Side-chain replacements in a minibinder against an ABC transporter ATP-binding protein

A phenylalanine in a surface loop was the landmark of this site, with side chains from the binder's second and third helices gathered around its ring. It belongs to the target, the ATP-binding protein of an ABC transporter from the Terrabacteria group.

Target sequence: MKIELRHFSKTLKKRSVLTDVSYTFNDGAIYGLYGINGSGKTMLLRAMAGLIHATNGEVLVNDKILHKDIDFSPETGILIENMSLLPQYSAFENLKILGKIQHVANDADIENTLKAVGLEANIHEPVVKDFSLGMRQKLNIAQAVFEDQKIILLDEPTNGLDTDSVSKCIKLLRKLRDEGKLIVVATHVAEDMKKLADVQLHIVEGKIESTERVSVG

Starting minibinder, 91 residues: VDEKEVIERVEKAVREEFKKNVLKAIEKALKKGKTQPDGIRELYNEVFKKIMRRIFKELFADPDSDGFSLMYELMYVVKVTFALSYMEFLK

Predicted complex (target, then binder):
């Protein structure tokens, strides 16, 4: 899996949100996006997912142009902003419903994913309506990874998680990277970034200001 | 702004496209003695593409529109509504 941005720009209300972004994301790595709020991190994730149209330039996923050759990024798990899960269903039932279309994840796959995000005590109860913020975030991570997604795009996945749950999230994402996944994570938490990312991209005013390959701790 | 109305229109459109296209595929599979249609993933992809292209056209007809966060939620709504329609049919 490969995502390539070619001179990608996005303008909203004559304000430039992303400006001339060129970069190639390859599988088998975790890319960390960091920068201040409003720097363009979330918008860059949306661009890679196919959730926005370019003002100029293009995004390619496996050499296919988004919004020309394909409409949305294939085999992609996405967590961007708060997602409305099905509040009347358990964690297991939410993933079971989502998994009906692709038929990739069996019941054991769903259970193992829920355990990996730290929901092992809450697989079948309670219903999502009664989840804490941290439990909702764990399920949001699980829905992005439970179907063998090859590309994983996560905006602030550790928000609302306690220290042990952050560690589980990091461990899960590093395991998925080792399995050859392409992972892009936006986070403002420097300690999490340091433990997660193989490559850090500094996003400033809608541009990739710098890149740094780092040793993961 | 009127996100609830947009969501409800999308849910209705998914159910209508499901009925139109999946019922034909299901009738064909039943005539062959199968318990479910072949290619449910491909059928979903066609329904998804049709509905999401319409949503893109409507939400981004104004170049200043800030509808992209709703796009993410609408992708989820399309997937879930289709899956629930399929589960109901299998009963």
């Amino acid at each position: 899996m490969k995502i390539e941005l070619r001179h990608f720009s996005k303008t909203l209300k004559k304000r430039s949100v992303l400006t001339d972004v060129s970069y190639t994301f390859n599988d088998g790595a975790i890319y960390g996006l960091y920068g201040i709020n409003g720097s363009g991190k979330t918008m860059l994730l949306r661009a890679m997912a196919g959730l926005i149209h370019a003002t100029n330039g293009e995004v390619l996923v496996n050499d296919k142009i988004l919004h020309k050759d394909i409409d949305f990024s294939p085999e992609t798990g996405i967590l961007i902003e708060n997602m409305s899960l099905l509040p009347q269903y358990s964690a297991f039932e939410n993933l079971k419903i989502l998994g009906k279309i692709q038929h990739v994840a069996n019941d054991a796959d769903i259970e193992n994913t829920l355990k990996a995000v730290g929901l092992e005590a809450n697989i079948h109860e309670p219903v999502v309506k009664d989840f804490s913020l941290g439990m909702r975030q764990k399920l949001n991570i699980a829905q992005a990874v439970f179907e063998d997604q090859k590309i994983i795009l996560l905006d602030e996945p550790t928000n609302g998680l306690d220290t042990d749950s952050v560690s589980k999230c990091i461990k899960l994402l590093r395991k998925l990277r080792d399995e050859g996944k392409l992972i892009v994570v936006a986070t403002h938490v420097a300690e999490d970034m340091k433990k997660l990312a193989d490559v850090q991209l500094h996003i400033v005013e809608g541009k990739i200001e710098s890149t740094e390959r780092v040793s993961v701790g | 702004v009127d996100e609830k109305e947009v969501i409800e229109r999308v849910e209705k459109a998914v159910r209508e496209e499901f009925k139109k296209n999946v019922l034909k595929a299901i009738e064909k599979a039943l005539k062959k003695g199968k318990t479910q249609p072949d290619g449910i993933r491909e059928l979903y992809n066609e329904v998804f593409k049709k509905i999401m292209r319409r949503i893109f056209k409507e939400l981004f007809a104004d170049p200043d529109s800030d509808g992209f966060s709703l796009m993410y939620e609408l992708m989820y709504v399309v997937k879930v509504t289709f899956a629930l329609s399929y589960m109901e049919f299998l009963k």

All structures and changes in binding described here were computed, and none was measured at the bench. Each variant was made from the best design so far and compared with it, and every replacement was in the binder.

The first variant was M52L, in the second helix, where the methionine lay against that landmark, target Phe72. It was expected to be a weaker binder and was dropped. No reliable binding position emerged for it. Possibly the flexible methionine fitted the ring more easily than a branched leucine, at least in this version of the binder.

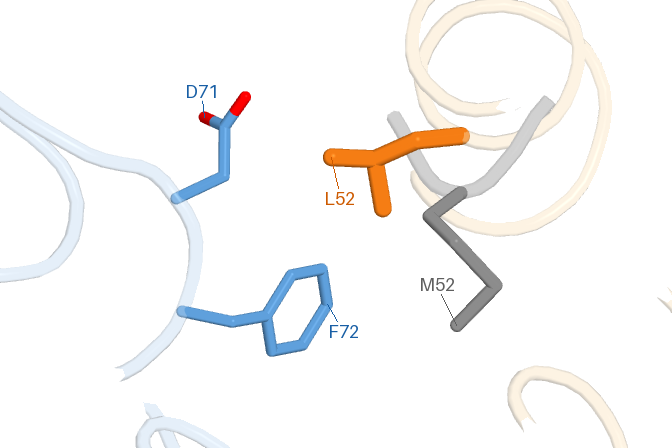
M52L beside target Asp71 and Phe72, with the old side chain in gray, the new one in orange and target residues in blue. The close-ups each come from a single predicted structure, whose polar contacts are dashed; the discussion ignores those that don't recur across predictions.

K79F changed a third-helix lysine that rested on target Leu98 and formed a salt bridge with target Glu147. The replacement was expected to reduce affinity sharply, and the complex could not be modelled with confidence. Phenylalanine offers a carboxylate no positive charge, so the lost ion pair was a likely cause, though the ring's bulk may also have mattered.

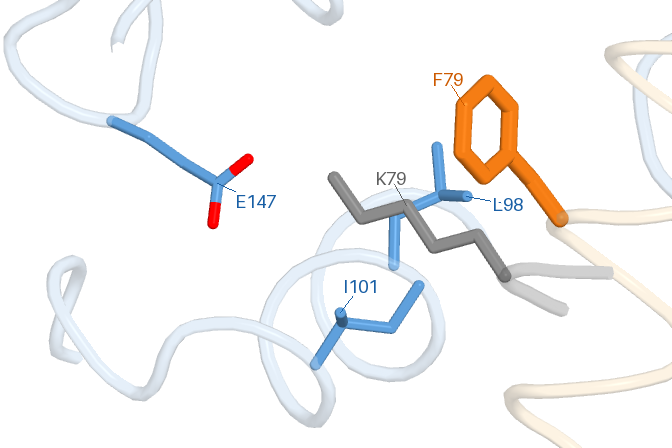
K79F with target Leu98, Ile101 and Glu147.

M52I put isoleucine in place of the methionine touching target Phe72. A weaker binder was expected. Isoleucine still reached the ring, but binder Phe56 lost contact with target Leu51, and binder Asp64 lost its hydrogen bond to the backbone of target Lys13. The change in side-chain shape may have shifted how neighbouring parts of the binder sat.

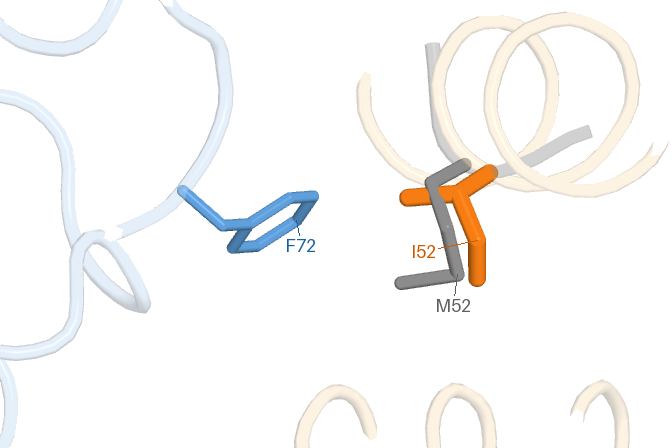
M52I next to target Phe72.

One turn along the helix, F56M replaced a ring nestled among target Leu51, His53, His67 and Phe72. Affinity was expected to stay about the same, so the starting design was retained. Methionine kept only His53 and Phe72 as partners, while binder Phe60 came into contact with target His53, perhaps making up the difference.

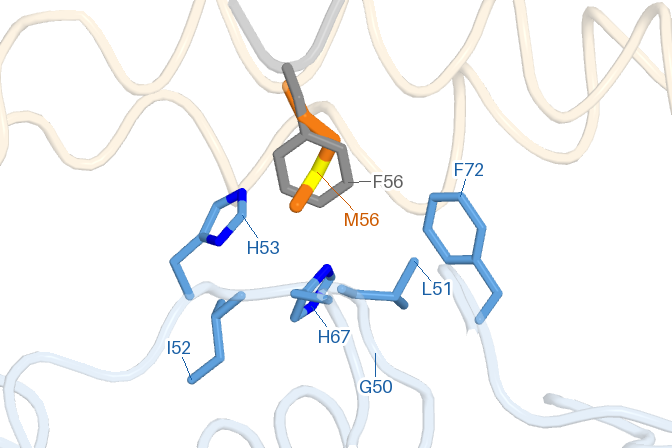
F56M among target Leu51, Ile52, His53, His67 and Phe72.

The next variant combined F68Y, K79R, Y86F and M87A along the third helix. Binder Phe68 had sat among target Leu12, Met43, Arg46 and Ile52, and Lys79 had paired with target Glu147. Binder Tyr86 had grazed target Lys100, while Met87 had leaned on target Ile97 and Lys100. The combination was expected to be a much weaker binder, and its placement was uncertain. An added hydroxyl in largely nonpolar surroundings or the packing lost with alanine could have contributed, but the effects could not be separated.

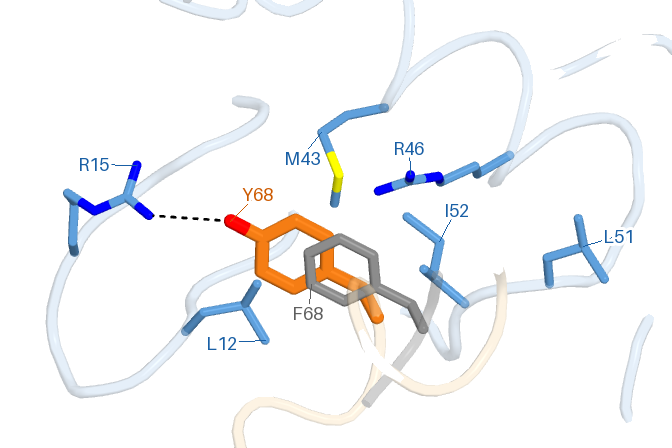
F68Y with target Leu12, Met43, Arg46 and Ile52.

I40K altered a second-helix isoleucine that only brushed target Ile101 and His103. This was expected to reduce affinity greatly, and no dependable arrangement of the complex was found. Such light contacts did not explain so large an effect. The isoleucine may have supported the binder's own helix packing, a job poorly suited to a charged lysine.

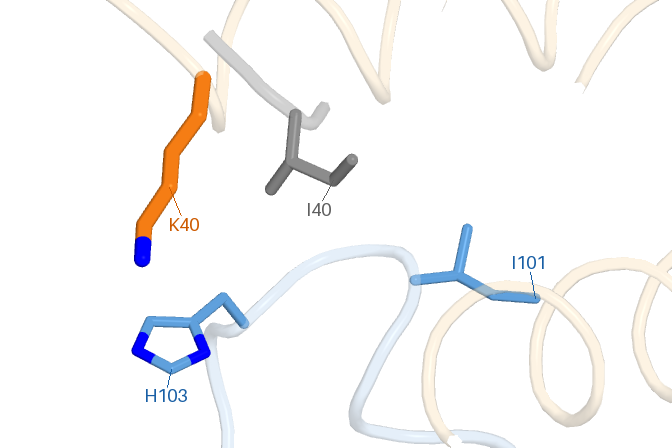
I40K near target Ile101 and His103.

R41V, R53Y, D64E and M71L came together. Binder Arg41 had lain against target Gln102, Arg53 had made a salt bridge with target Asp71, the loop residue Asp64 had bonded to the backbone of target Lys13, and Met71 had just reached target Leu51. The variant was expected to be a weaker binder. Valine and glutamate preserved their predecessors' contacts, and leucine settled against target Leu51. Tyrosine, however, found no lasting partner, and binder Tyr76 lost its hydrogen bond to the backbone of target Ser84. The missing salt bridge was a reasonable suspect, although R53Y was never tried alone.

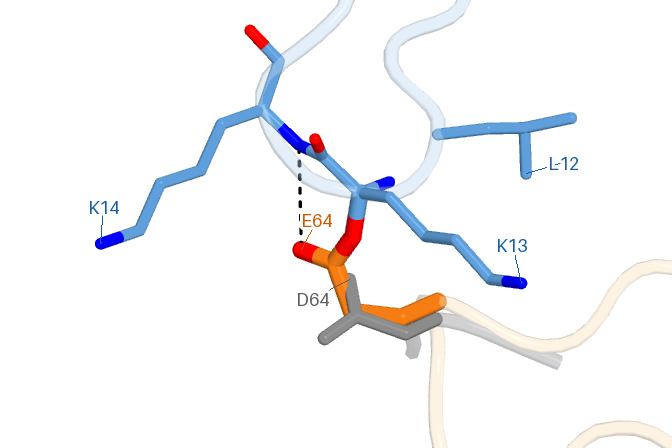
D64E alongside target Leu12, Lys13 and Lys14.

Another set comprised I40V, Y44F, F82E and L84I. The original residues all faced one target helix: binder Tyr44 and Phe82 pressed on target Ile101, Ile40 skimmed it, and Leu84 met target Ile97. Together the replacements were expected to reduce affinity severely, and they left the binding geometry unresolved. A glutamate facing a hydrophobic surface looked the least suitable, though any of the others might have contributed.

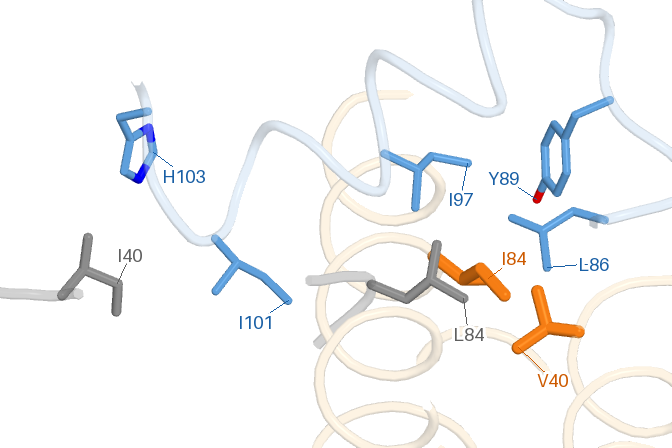
L84I and I40V with target Leu86, Tyr89, Ile97, Ile101 and His103.

F82D changed only the phenylalanine lying on target Ile101. This variant was expected to be a far weaker binder, and it gave no trustworthy contacts to inspect. Aspartate is short and costly to strip of water, so it probably made a poor cover for an isoleucine. The same reasoning would apply to the glutamate in the preceding variant.

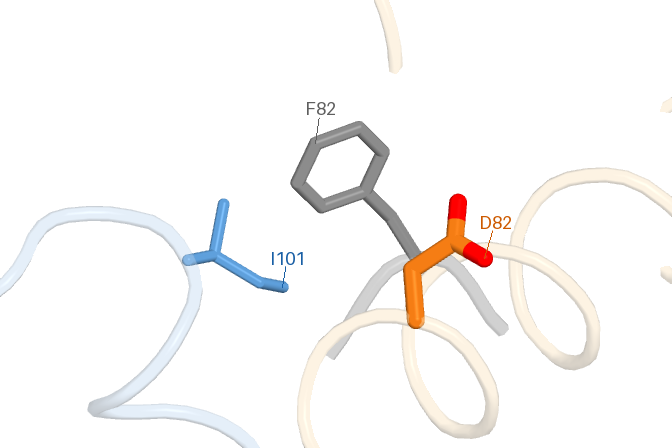
F82D beside target Ile101.

I40T put a small polar residue in place of the isoleucine at the fringe of target Ile101 and His103. The expected result was a much weaker binder, with no well-defined position on the target. Threonine retains isoleucine's branching and carries no charge, so lost hydrophobic bulk seemed a better explanation than charge for both this result and I40K.

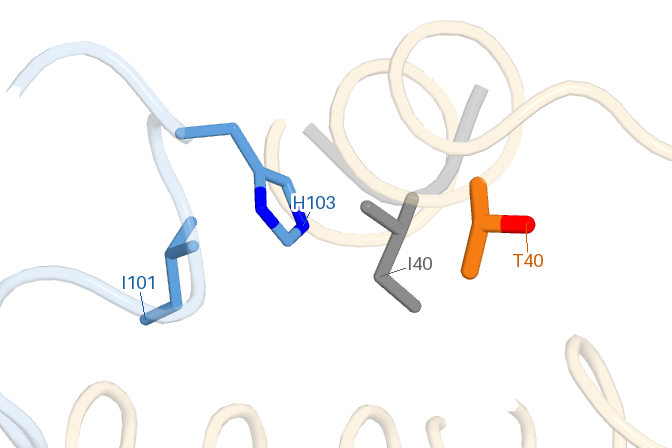
I40T, laid onto the earlier design's pose, with target Ile101 and His103.

Near the end of the third helix, Y86T replaced the tyrosine that made glancing contact with target Lys100. It was expected to reduce affinity steeply, and the binder could not be placed reliably. The original contact offered little explanation. The ring may have braced the binder itself, or threonine may have suited the helix poorly.

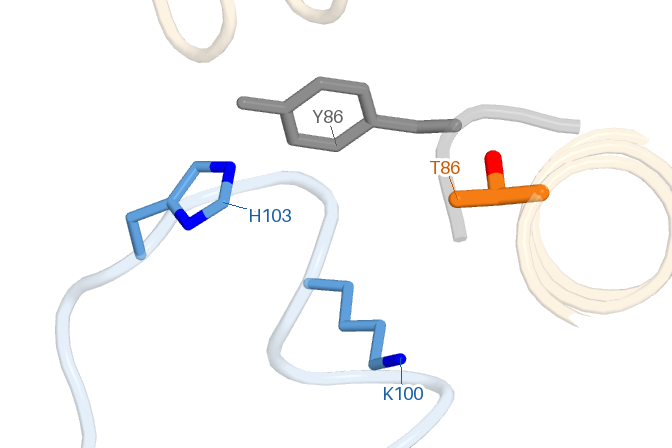
Y86T near target Lys100 and His103.

K49M, K79G, F82M and A83L were then applied together. Binder Lys49 had touched target Asp71, Lys79 had engaged target Leu98 and Glu147, Phe82 had covered target Ile101, and Ala83 had fitted against target Ile97 and Ile101. A far weaker binder was expected, and the modelled complex was too uncertain to interpret. Glycine cannot form the salt bridge and tends to loosen helices, while leucine may have crowded the alanine's space, but neither effect was isolated.

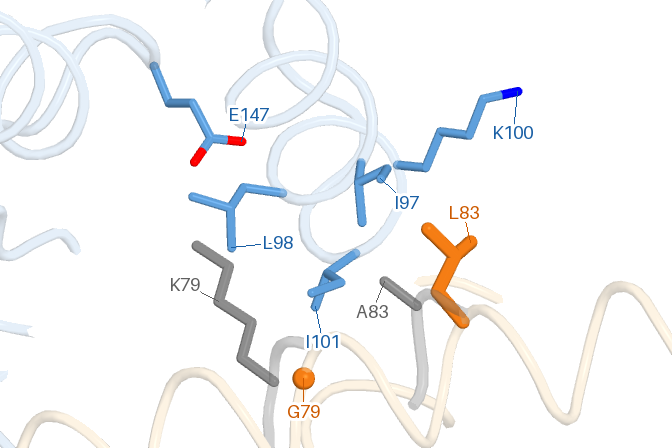
A83L and K79G with target Ile97, Leu98, Lys100, Ile101 and Glu147.

K49N changed just the second-helix lysine that rested against target Asp71. This replacement was expected to enhance affinity, and the variant became the best design so far. Asparagine kept the contact, and binder Phe56 gained one with target Ile52. The lysine had formed no salt bridge with the aspartate, so a shorter, neutral side chain may have sacrificed little while letting the helix settle better.

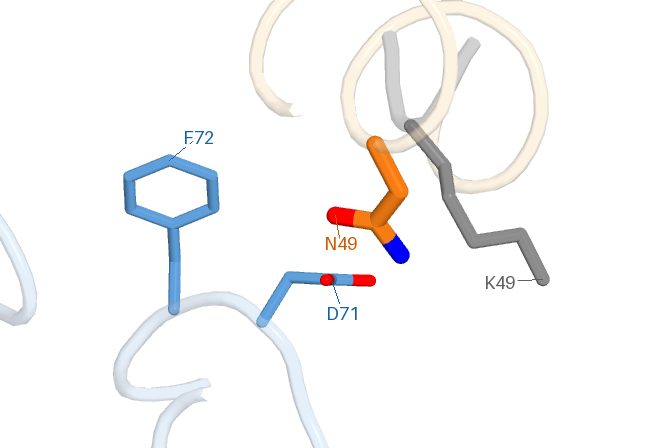
K49N beside target Asp71 and Phe72.

With Asn49 carried forward, P37Q replaced a proline early in the second helix that had no consistent contact with the target. The variant was expected to be a much stronger binder and was adopted. Glutamine hydrogen-bonded to the backbone of target Lys100 and Ile101 and lay against target His103. Elsewhere, binder Ser69 gained a hydrogen bond to target Glu81, while binder Arg41 lost one to target Gln102 and binder Tyr72 lost contact with target Leu51. The end of a helix exposes backbone carbonyls, and the glutamine amide plausibly suited those on the target. Removing proline may also have helped the binder's own helix.

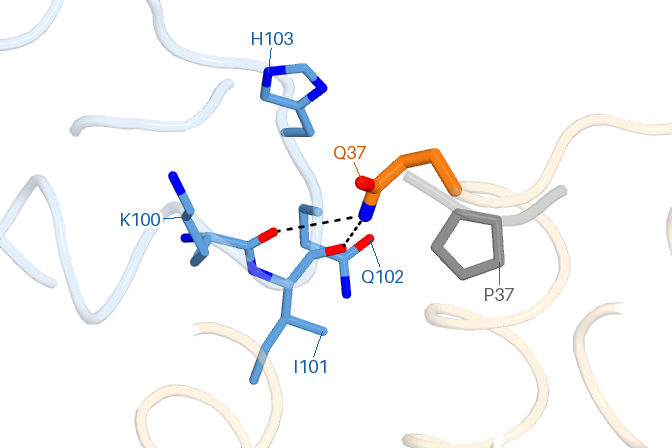
P37Q with target Lys100, Ile101, Gln102 and His103.

M52L was tried again, now in the binder carrying Gln37 and Asn49, where the methionine still touched target Phe72. Expected affinity was essentially unchanged, and methionine stayed. Leucine maintained the contact, and binder Met71 joined it at the ring as binder Phe56 withdrew. The earlier penalty for leucine thus seemed to depend on context, with a better-anchored interface perhaps able to absorb the change.

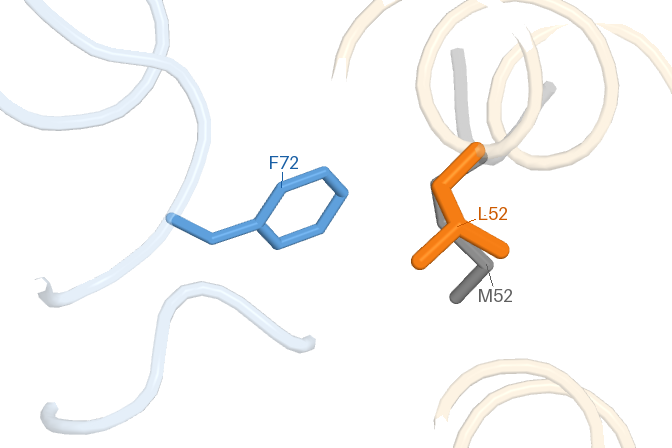
M52L against target Phe72.

R54K, Y76F, V80A and M87V formed the next variant. Binder Arg54 had no regular target partner. Binder Tyr76 by now lay against target Met83, Leu85 and Gln143, with hydrogen bonds to that glutamine and to the backbone of target Ile78. Binder Val80 touched target Leu86, and Met87 touched target Ile97 and Lys100. The set was expected to enhance affinity, and all four replacements were kept. Binder Phe76 sat among target Met83, Leu85 and Leu98, Ala80 only skimmed target Leu86 and Leu98, and Val87 kept the methionine's partners. Binder Lys54 stayed unengaged, while Met71 gained contact with target Phe72. A purely nonpolar ring may have suited the methionine and leucine patch despite the lost hydrogen bonds, but the credit belonged to the set as a whole.

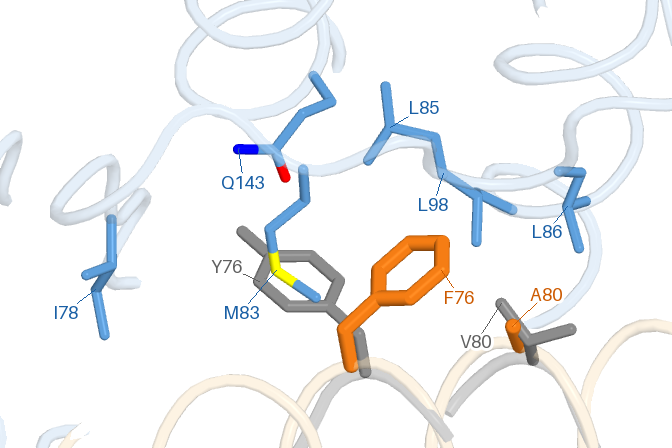
Y76F and V80A with target Ile78, Met83, Leu85, Leu86, Leu98 and Gln143.

I55V shortened a second-helix isoleucine that made no sustained contact with the target. The variant was expected to bind about as well as the best design so far and was not retained. Valine also stayed clear of the target, so the missing methyl group probably mattered little to the interface.

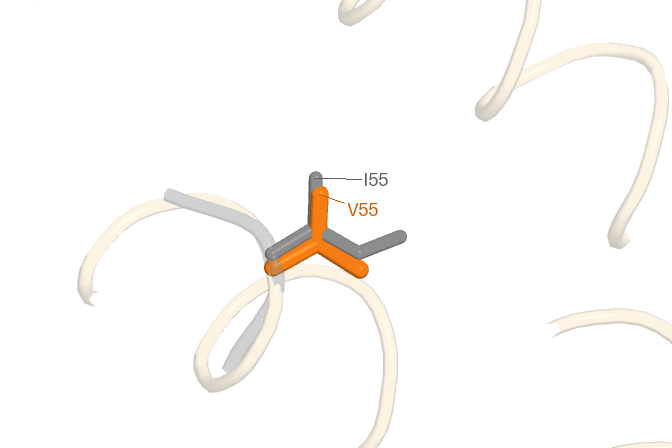
I55V, with no target residue close enough to be drawn.

The best design overall carried P37Q, K49N, R54K, Y76F, V80A and M87V. It was expected to be a much stronger binder than the starting design, and its interface was predicted with confidence.

Final sequence: VDEKEVIERVEKAVREEFKKNVLKAIEKALKKGKTQQDGIRELYNEVFNKIMRKIFKELFADPDSDGFSLMYELMFVVKATFALSYVEFLK

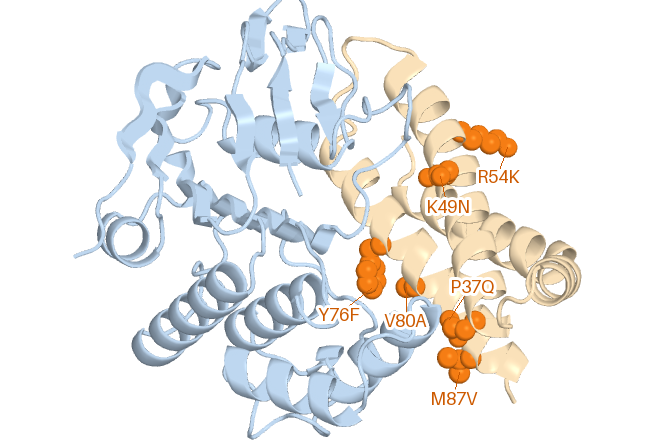
The whole final complex, with the target in pale blue, the binder in pale orange and side chains that differ from the start as orange spheres.

Taken together, the predictions favored a broad hydrophobic face on the binder's second and third helices. In the best design, binder Phe48, Met52, Phe56 and Met71 surrounded target Phe72, and binder Phe68 lay by target Leu12 and Met43. Binder Tyr72 hydrogen-bonded to the backbone of target Ile78 and Ile80, Phe76 occupied the patch around target Met83, and Tyr44, Phe82, Ala83, Leu84 and Val87 covered the target helix bearing Ile97 and Ile101. Among polar binder residues, the predictions most clearly favored glutamine at 37, within reach of the target backbone, followed by asparagine at 49. They also favored keeping Lys79 opposite target Glu147 and, less certainly, Arg53 opposite target Asp71.

The changes to avoid in the binder, as predicted, were an acidic residue at 82, a polar or charged one at 40, phenylalanine at 79 and threonine at 86. Methionine was the safest choice at 52, although leucine was tolerated in an improved background. Binder Ile40 and Tyr86 appeared worth preserving despite their faint initial contacts, so a light touch on this target did not mean that a position was free to change.